The target is an Anoxybacillus sulfur transfer protein involved in thiamine biosynthesis: MRCIINGEMIDLPAHIRTVAQLLHHFHIHEKIAIVEINMEIIPKAHYGHKQIADGDRIEIVHFVGGG

The starting binder is an antibody Fv: VH: QVQLQQSGAELVKPGASVKLSCTPSGFTSTIFMFQWVKQRPEQGLEWIGRIFPEVGKAKYDPKFQGKATITADTSSNTAYLQLSSLTSEDTAVYYCASSESDDENYGILSYWGQGTTVTVSS VL: DIEMTQSPSSLGVSVGEKVTMSCKSSQNLDSSDGSLKYLAWYQQKPGQSPKLLIYWASTRASGVPDRFTGTGSGTDFTLTISSVKAEDLAVYYCQQYKSSLLTFGAGTKLELK

Predicted starting complex, target first:
């Protein structure tokens, strides 16, 4: 499957099907991530079942705590 | 007593620029996102744009591209709205707004500042 | 852009009346699984900032009295005040947040007769 993630064309492994799996693939914790798919805001409660489709435009904003 | 404290009223000439500020107080966590909303006299609400201060990434309604510039300073925990090339159409109250940092959707505007009145007069 | 249309533009009421107002969107505001509805209502009293009243179409924000009820799905949403109080005189705005380009309706003004 191929998606546009933060403006870049990315080929994803076939087992990546949900937003939660996508975040795990990039080593991003769900609690520190904001995800938009095709400009739609995805609620954190939906990350576990929200499906990713071929050609989706995905924006991921993740926050790394300062220290 | 959480609040978003906005800068004071502005009376400005056409063609000038103005920079408005929004500073949270009383919050237990850092505000992760600020939004700006325009309200002309006796008119409805218009969304201008938003910023994630930690990333510095702003997004705008196309109507405000080139008119508005949204910035933030993480060291002062303050968001800014700059309006350029002011005309009478820019006379309005400008609100900053935010969601709770743990909200499931950051598009829900749980907190609103008191508003800043900008008057553009000849 | 998702356009939001509110009706009526203004509404004259007496204290104690039940009132309803409509908000329609140009696009479906349901989540893909149908469990959530990306609609909020705000109350703005004269001279004040807007205040969050309802989110997810039907969830009352903290401190909002239960006389305020949001209902609807898809493109059609309703705000109901079961028994209007004088303090409810305000403009009511609906807002969609399914798209990250947020949009508001033009508002419904609630006035005393």
């Amino acid at each position: 499957m191929r998606c546009i993630i933060n403006g870049e064309m990315i080929d994803l492994p076939a087992h990546i099907r949900t937003v939660a799996q996508l975040l795990h693939h990039f080593h991003i914790h769900e609690k520190i991530a904001i995800v938009e798919i095709n400009m739609e805001i995805i609620p954190k409660a939906h990350y576990g079942h929200k499906q990713i489709a071929d050609g989706d435009r995905i924006e991921i904003v993740h926050f790394v705590g300062g220290g | 007593q959480v609040q978003l404290q906005q800068s004071g009223a502005e009376l400005v000439k056409p063609g000038a620029s103005v920079k408005l500020s929004c500073t949270p107080s009383g919050f237990t966590s850092t505000i992760f996102m600020f939004q700006w909303v325009k309200q002309r006299p006796e008119q409805g609400l218009e969304w201008i744009g938003r910023i994630f201060p930690e990333v510095g990434k702003a997004k705008y309604d196309p109507k405000f591209q080139g008119k508005a510039t949204i910035t933030a300073d993480t060291s002062s925990n303050t968001a800014y709205l700059q309006l350029s090339s002011l005309t009478s159409e820019d006379t309005a109250v400008y609100y900053c707004a935010s969601s709770e940092s743990d909200d499931e959707n950051y598009g829900i505007l749980s907190y609103w500042g008191q508003g800043t009145t900008v008057t553009v007069s000849s | 852009d998702i356009e939001m249309t509110q009706s009526p533009s203004s509404l004259g009421v007496s204290v104690g009346e039940k009132v309803t107002m409509s908000c329609k969107s140009s696009q479906n505001l349901d989540s893909s699984d149908g469990s959530l509805k990306y609609l909020a209502w705000y109350q703005q009293k004269p001279g004040q900032s807007p205040k969050l009243l309802i989110y997810w179409a039907s969830t009352r924000a903290s401190g909002v009295p239960d006389r305020f009820t949001g209902t609807g799905s898809g493109t059609d949403f309703t705000l109901t005040i079961s028994s209007v109080k004088a303090e409810d005189l305000a403009v009511y705005y609906c807002q969609q947040y399914k798209s990250s380009l947020l949009t508001f309706g033009a508002g419904t003004k609630l006035e005393l007769k």

The site includes strand residues Ile34, Glu36 and Glu59 to His62, neighbouring Phe63, the Met39 to Pro43 loop, helical Lys44 and His46, and nearby His49 and Lys50. Target residues have no prefix. H: and L: mark the binder's heavy and light chains, each numbered sequentially. All structures and effects on binding are a model's presumably reasonable guesses, not measurements.

## Round 1

Q: H:Asn105 in CDR-H3 rests against Ile41. What does H:N105P do?

A: Predicted affinity rises, and the edit is kept. Proline only grazes Ile41, but H:Asp102 gains a backbone hydrogen bond to Lys44. Proline may stiffen the loop in a useful shape.

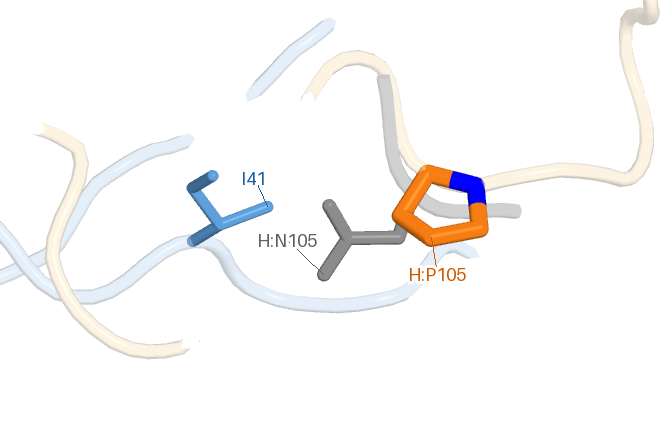
H:N105P beside Ile41, with the old side chain gray, the new one orange and the target blue. Throughout, dashed lines are the polar contacts of just the one model drawn; the description keeps to bonds found in a majority of the models.

## Round 2

Q: H:Lys59 pairs with Glu36, H:Asp102 bonds to Lys44, L:Ser99 grazes Met39 and Ile41, and L:Ser100 hydrogen-bonds to Glu36 and Met39. What follows from H:K59H + H:D102E + L:S99W + L:S100V?

A: Predicted affinity falls sharply. Tryptophan meets Met39 and Glu40, but Glu36 loses the serine hydrogen bond and its salt bridges to H:Lys59 and H:Arg50. Stripping this carboxylate of partners is plausibly costly.

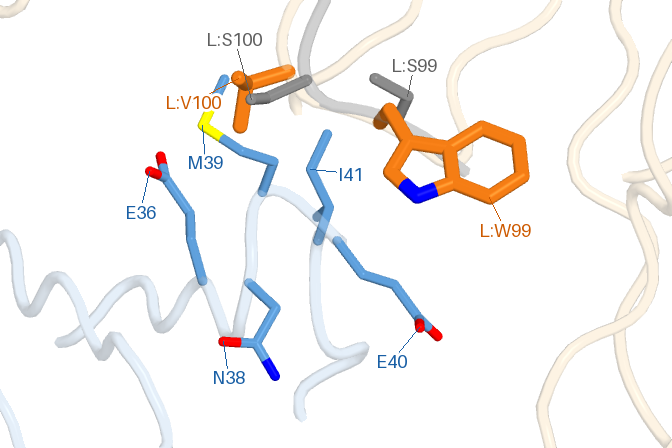
L:S99W + L:S100V near Glu36, Met39 and Glu40.

## Round 3

Q: H:Lys57 currently lacks a steady contact, and L:Ser31 brushes His46. How does H:K57R + L:S31T fare?

A: The pair is predicted to strengthen binding and carries forward. Arginine hydrogen-bonds to the Ile60 backbone, while threonine, with its extra methyl, packs against His46. Either could contribute.

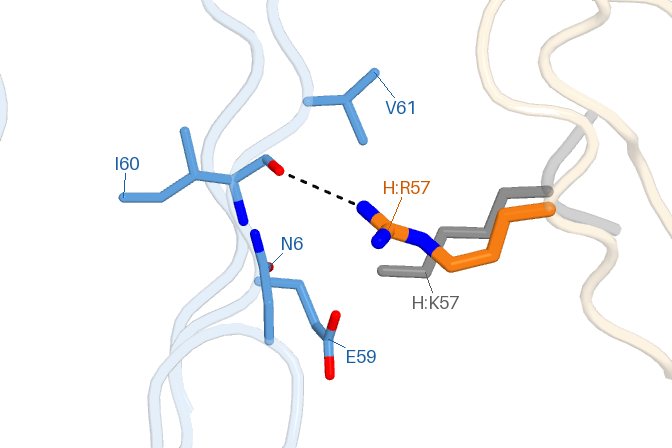
H:K57R near Glu59, Ile60 and Val61.

## Round 4

Q: L:Tyr38 lies against Ile41 and Pro43 and hydrogen-bonds to the Ile41 backbone. What about L:Y38M?

A: Predicted affinity is about unchanged, and tyrosine stays. Methionine retains the packing without the hydrogen bond, and H:Arg57 releases Ile60. Nonpolar contact may matter most here.

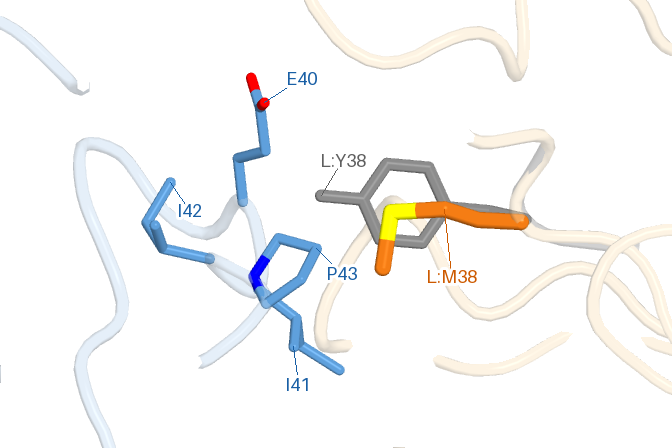
L:Y38M beside Ile41 and Pro43.

## Round 5

Q: H:Phe32 and H:Phe52 contact Ile34 and Phe63, with H:Phe52 also reaching Val61. L:Ser32 grazes Lys50, and L:Ser35 bonds to His46. What does H:F32I + H:F52Y + L:S32Y + L:S35H do?

A: It is predicted to weaken binding greatly. The tyrosines add hydrogen bonds, but H:Ile32 and L:His35 disengage, and H:Tyr106 leaves Glu36 and Ile41 for Lys44. These losses probably outweigh the gains.

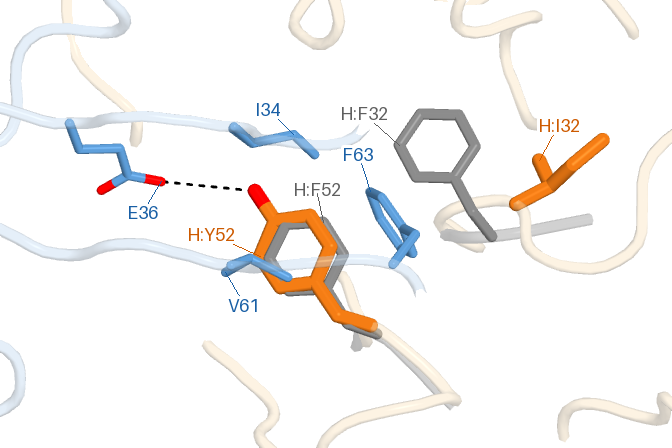
H:F32I + H:F52Y near Ile34, Glu36, Val61 and Phe63.

## Round 6

Q: H:Phe32 contacts Ile34 and Phe63, H:Met33 has no steady target partner, L:Tyr97 grazes Ile41, and L:Ser100 engages Glu36, Met39 and Ile41. What comes of H:F32Y + H:M33A + L:Y97F + L:S100A?

A: Predicted affinity rises, making this the running best. H:Tyr32 preserves the aromatic packing, L:Ala100 keeps only the backbone bond to Met39, and H:Pro105 reaches Pro43. H:Lys59 loses its Glu36 salt bridge and H:Arg57 its Ile60 bond, so contacts do not readily explain the gain.

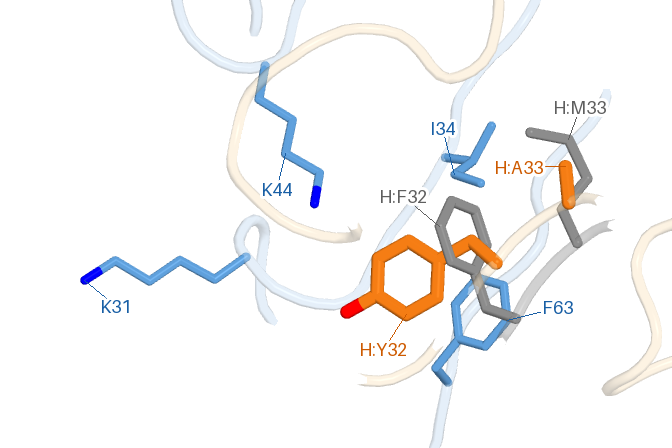
H:F32Y + H:M33A with Ile34 and Phe63.

## Round 7

Q: L:Thr31 sits against His46. What happens with L:T31S?

A: Predicted affinity falls. Serine only skims His46, and L:Tyr38 loses packing with Glu40 and Pro43. This isolated reversal suggests that threonine's methyl helps seat CDR-L1.

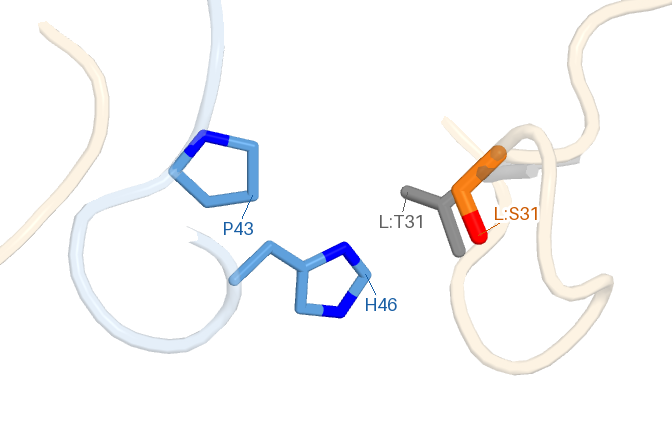
L:T31S near Pro43 and His46.

## Round 8

Q: H:Arg57 now forms a salt bridge with Glu59, and L:Thr31 contacts His46. How does H:R57Y + L:T31S compare?

A: Binding is predicted to weaken markedly. Both contacts become faint. The drop exceeds that for L:T31S alone, suggesting that neutral tyrosine cannot replace the charge pairing.

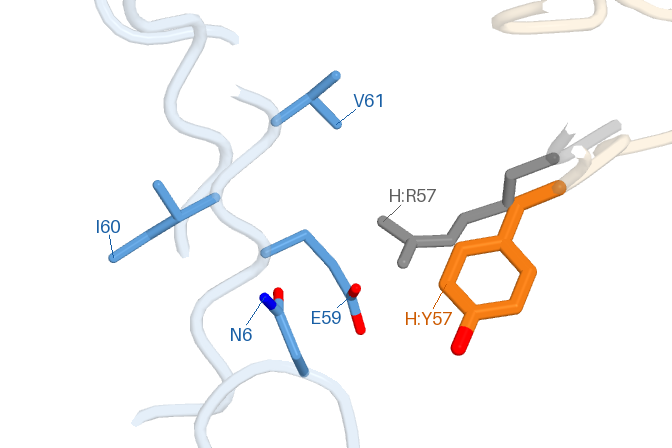
H:R57Y near Glu59 and Val61.

## Round 9

Q: L:Asp33 touches and hydrogen-bonds to His49. What does L:D33L change?

A: It is predicted to weaken binding. Leucine contacts His46, His49 and Lys50, but the hydrogen bond disappears, and L:Ser35 and L:Leu36 lose their hold on His46. Nonpolar bulk seems to disrupt this polar network.

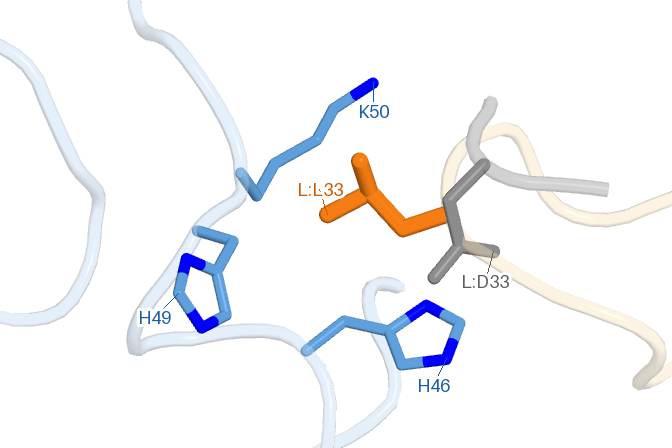
L:D33L among His46, His49 and Lys50.

## Round 10

Q: H:Glu54 contacts Phe63, H:Val55 contacts Val61, H:Ser101 has no steady partner, and L:Ser35 bonds to His46. What about H:E54R + H:V55L + H:S101N + L:S35R?

A: Predicted affinity falls steeply. H:Arg54 shifts to Val61 and the His62 backbone, and H:Leu55 adds Asn6, but L:Arg35 disengages and L:Asp33 trades His49 for His46. Disturbing the histidine contacts may contribute.

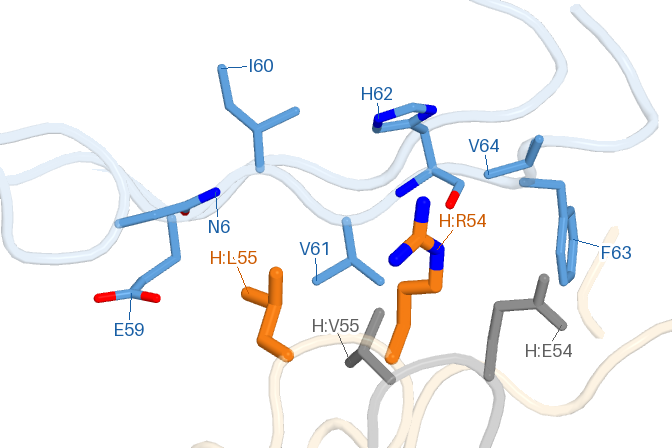
H:E54R + H:V55L near Asn6, Val61, His62 and Phe63.

## Round 11

Q: L:Phe97 brushes Ile41, while L:Lys98 lies along Glu40 and pairs backbones with Ile41. What results from L:F97Y + L:K98L?

A: A large fall in affinity is predicted. Those contacts survive, but others go, including L:Tyr38's hydrogen bond to Glu40. Removing positive charge beside Glu40 could matter, though neither edit is isolated.

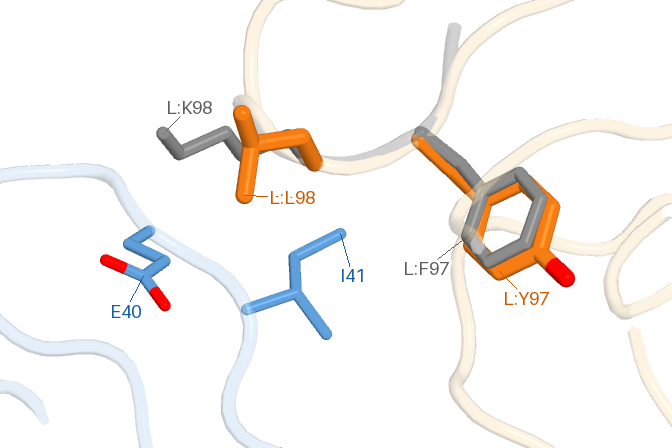
L:F97Y + L:K98L beside Glu40 and Ile41.

## Round 12

Q: H:Tyr32 covers Ile34 and Phe63, and L:Tyr38 engages Glu40, Ile41 and Pro43. How does H:Y32N + L:Y38F fare?

A: The pair is predicted to weaken binding greatly. Asparagine keeps the same neighbours but offers less nonpolar surface, while phenylalanine loses the hydrogen bonds to Glu40 and Ile41. The tolerance of L:Y38M, in an earlier background, tentatively points to H:Y32N.

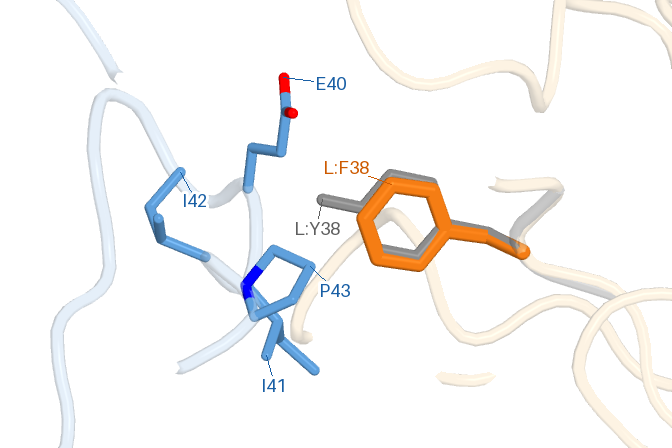
L:Y38F near Glu40, Ile41 and Pro43.

## Round 13

Q: H:Arg57 pairs with Glu59, H:Ser101 lacks a steady contact, L:Ser35 bonds to His46, and L:Leu101 meets Met39. What does H:R57W + H:S101R + L:S35R + L:L101T do?

A: Predicted affinity falls far below the running best. Tryptophan exchanges the salt bridge for packing against Asn6 and Val61, neither new arginine engages, and threonine scarcely reaches Met39. Several losses probably accumulate.

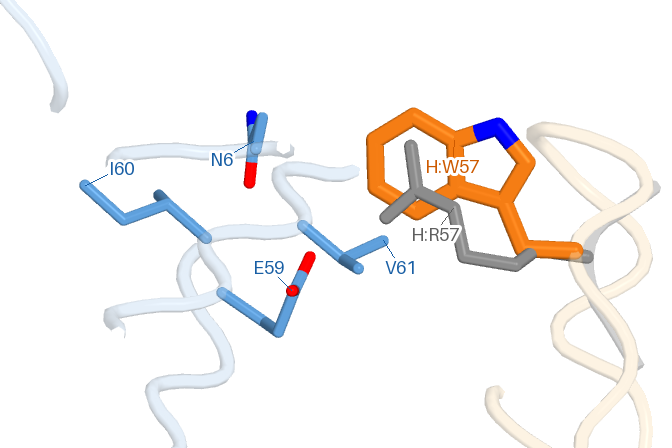
H:R57W near Asn6, Glu59 and Val61.

## Round 14

Q: H:Tyr32 contacts Ile34 and Phe63, H:Arg57 Glu59, L:Thr31 His46, and L:Ala100 Met39. What follows the reversions H:Y32F + H:R57K + L:T31S + L:A100S?

A: Binding is predicted to weaken substantially. L:Ser100 and H:Lys59 regain Glu36, but L:Ser31 only skims His46 and L:Tyr38 loses Glu40. Extra bonds to Glu36 apparently do not compensate.

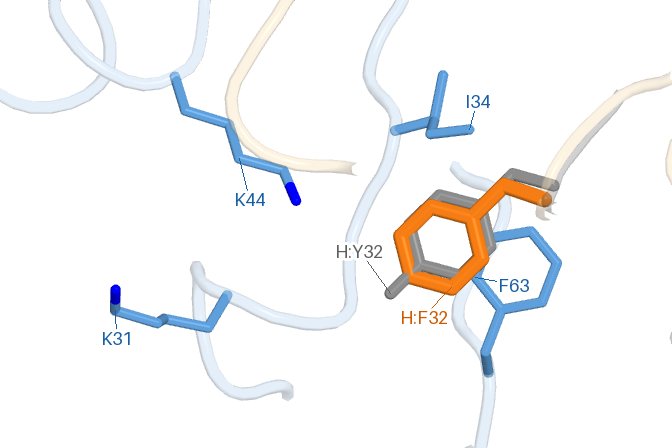
H:Y32F beside Ile34 and Phe63.

## Round 15

Q: H:Thr30 makes no lasting target contact, and L:Thr31 rests on His46. What about H:T30N + L:T31S?

A: Predicted affinity falls. Asparagine grazes Gly65 and Gly66, and H:Asp103 pairs with Lys31, but the packing losses of round 7 recur. L:T31S alone could account for the result.

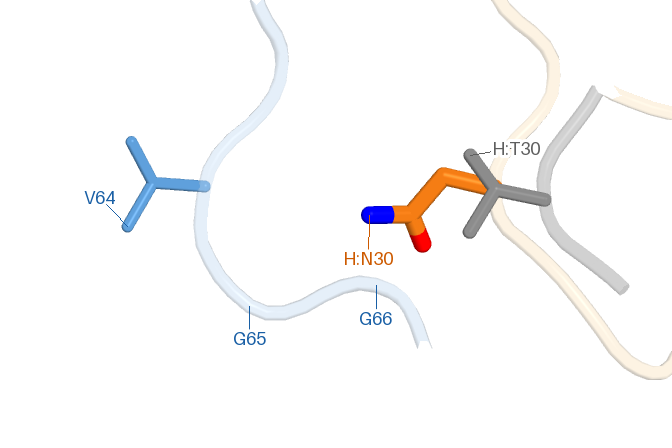
H:T30N near Val64, Gly65 and Gly66.

## Round 16

Q: H:Asp103 brushes Lys44, H:Pro105 contacts Pro43, L:Lys98 engages Glu40 and Ile41, and L:Leu101 meets Met39. What does H:D103W + H:P105K + L:K98Y + L:L101W bring?

A: Predicted affinity falls sharply. The complex cannot be modelled reliably, so its contacts are unknown. Added bulk in both CDR3 loops may spoil the fit.

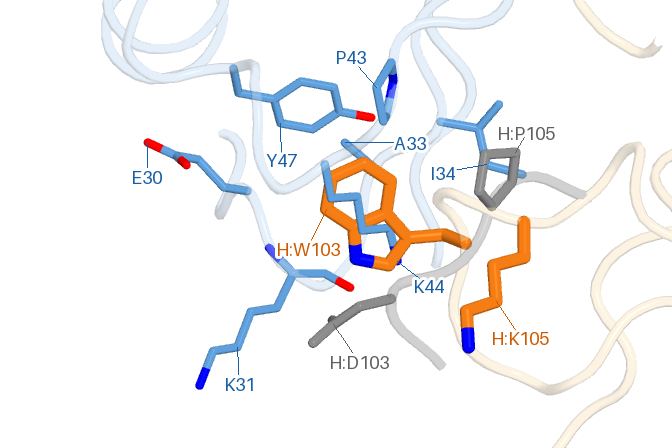
H:D103W + H:P105K overlaid on the earlier design's pose, near Lys31, Pro43 and Lys44.

## The resulting design

The best design comes from round 6 and carries H:F32Y + H:M33A + H:K57R + H:N105P + L:S31T + L:Y97F + L:S100A. Its interface is confidently modelled, and its predicted affinity is far above the start.

Its sequence is: VH: QVQLQQSGAELVKPGASVKLSCTPSGFTSTIYAFQWVKQRPEQGLEWIGRIFPEVGRAKYDPKFQGKATITADTSSNTAYLQLSSLTSEDTAVYYCASSESDDEPYGILSYWGQGTTVTVSS VL: DIEMTQSPSSLGVSVGEKVTMSCKSSQNLDTSDGSLKYLAWYQQKPGQSPKLLIYWASTRASGVPDRFTGTGSGTDFTLTISSVKAEDLAVYYCQQFKSALLTFGAGTKLELK

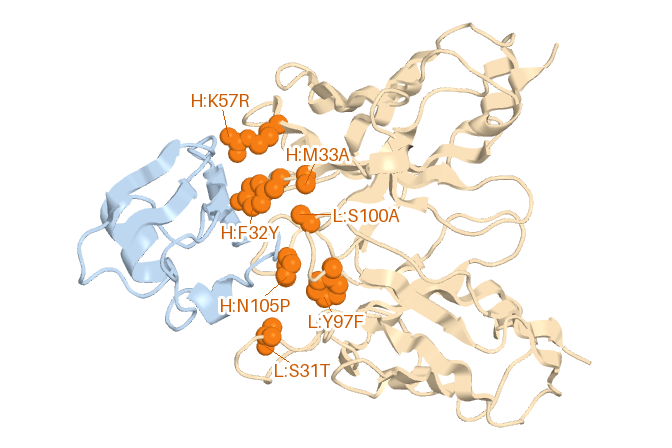
The final complex, with the target pale blue, the binder pale orange and side chains that differ from the start as orange spheres.

The predictions favor aromatic rings at H:32, H:52 and H:106 over the nonpolar surface of Ile34, Ile41, Val61 and Phe63, with proline at H:105 beside Pro43. They also favor complementary partners for the acids: H:Arg50 and H:Tyr106 for Glu36, H:Arg57 for Glu59, and probably L:Lys98 beside Glu40.

CDR-L3 holds Met39 and Ile41 through backbone hydrogen bonds, supported by packing from L:Leu101 and from CDR-L1's L:Tyr38. Around His46 and His49, the favored side chains are compact and polar: L:Thr31 and L:Asp33, each backed by a single edit, and less certainly L:Ser35.

The predictions discourage serine at L:31 and leucine at L:33. Combined edits also argue against losing the ring at H:32, removing the charge at H:57, enlarging L:35, or leaving Glu36 without a salt bridge.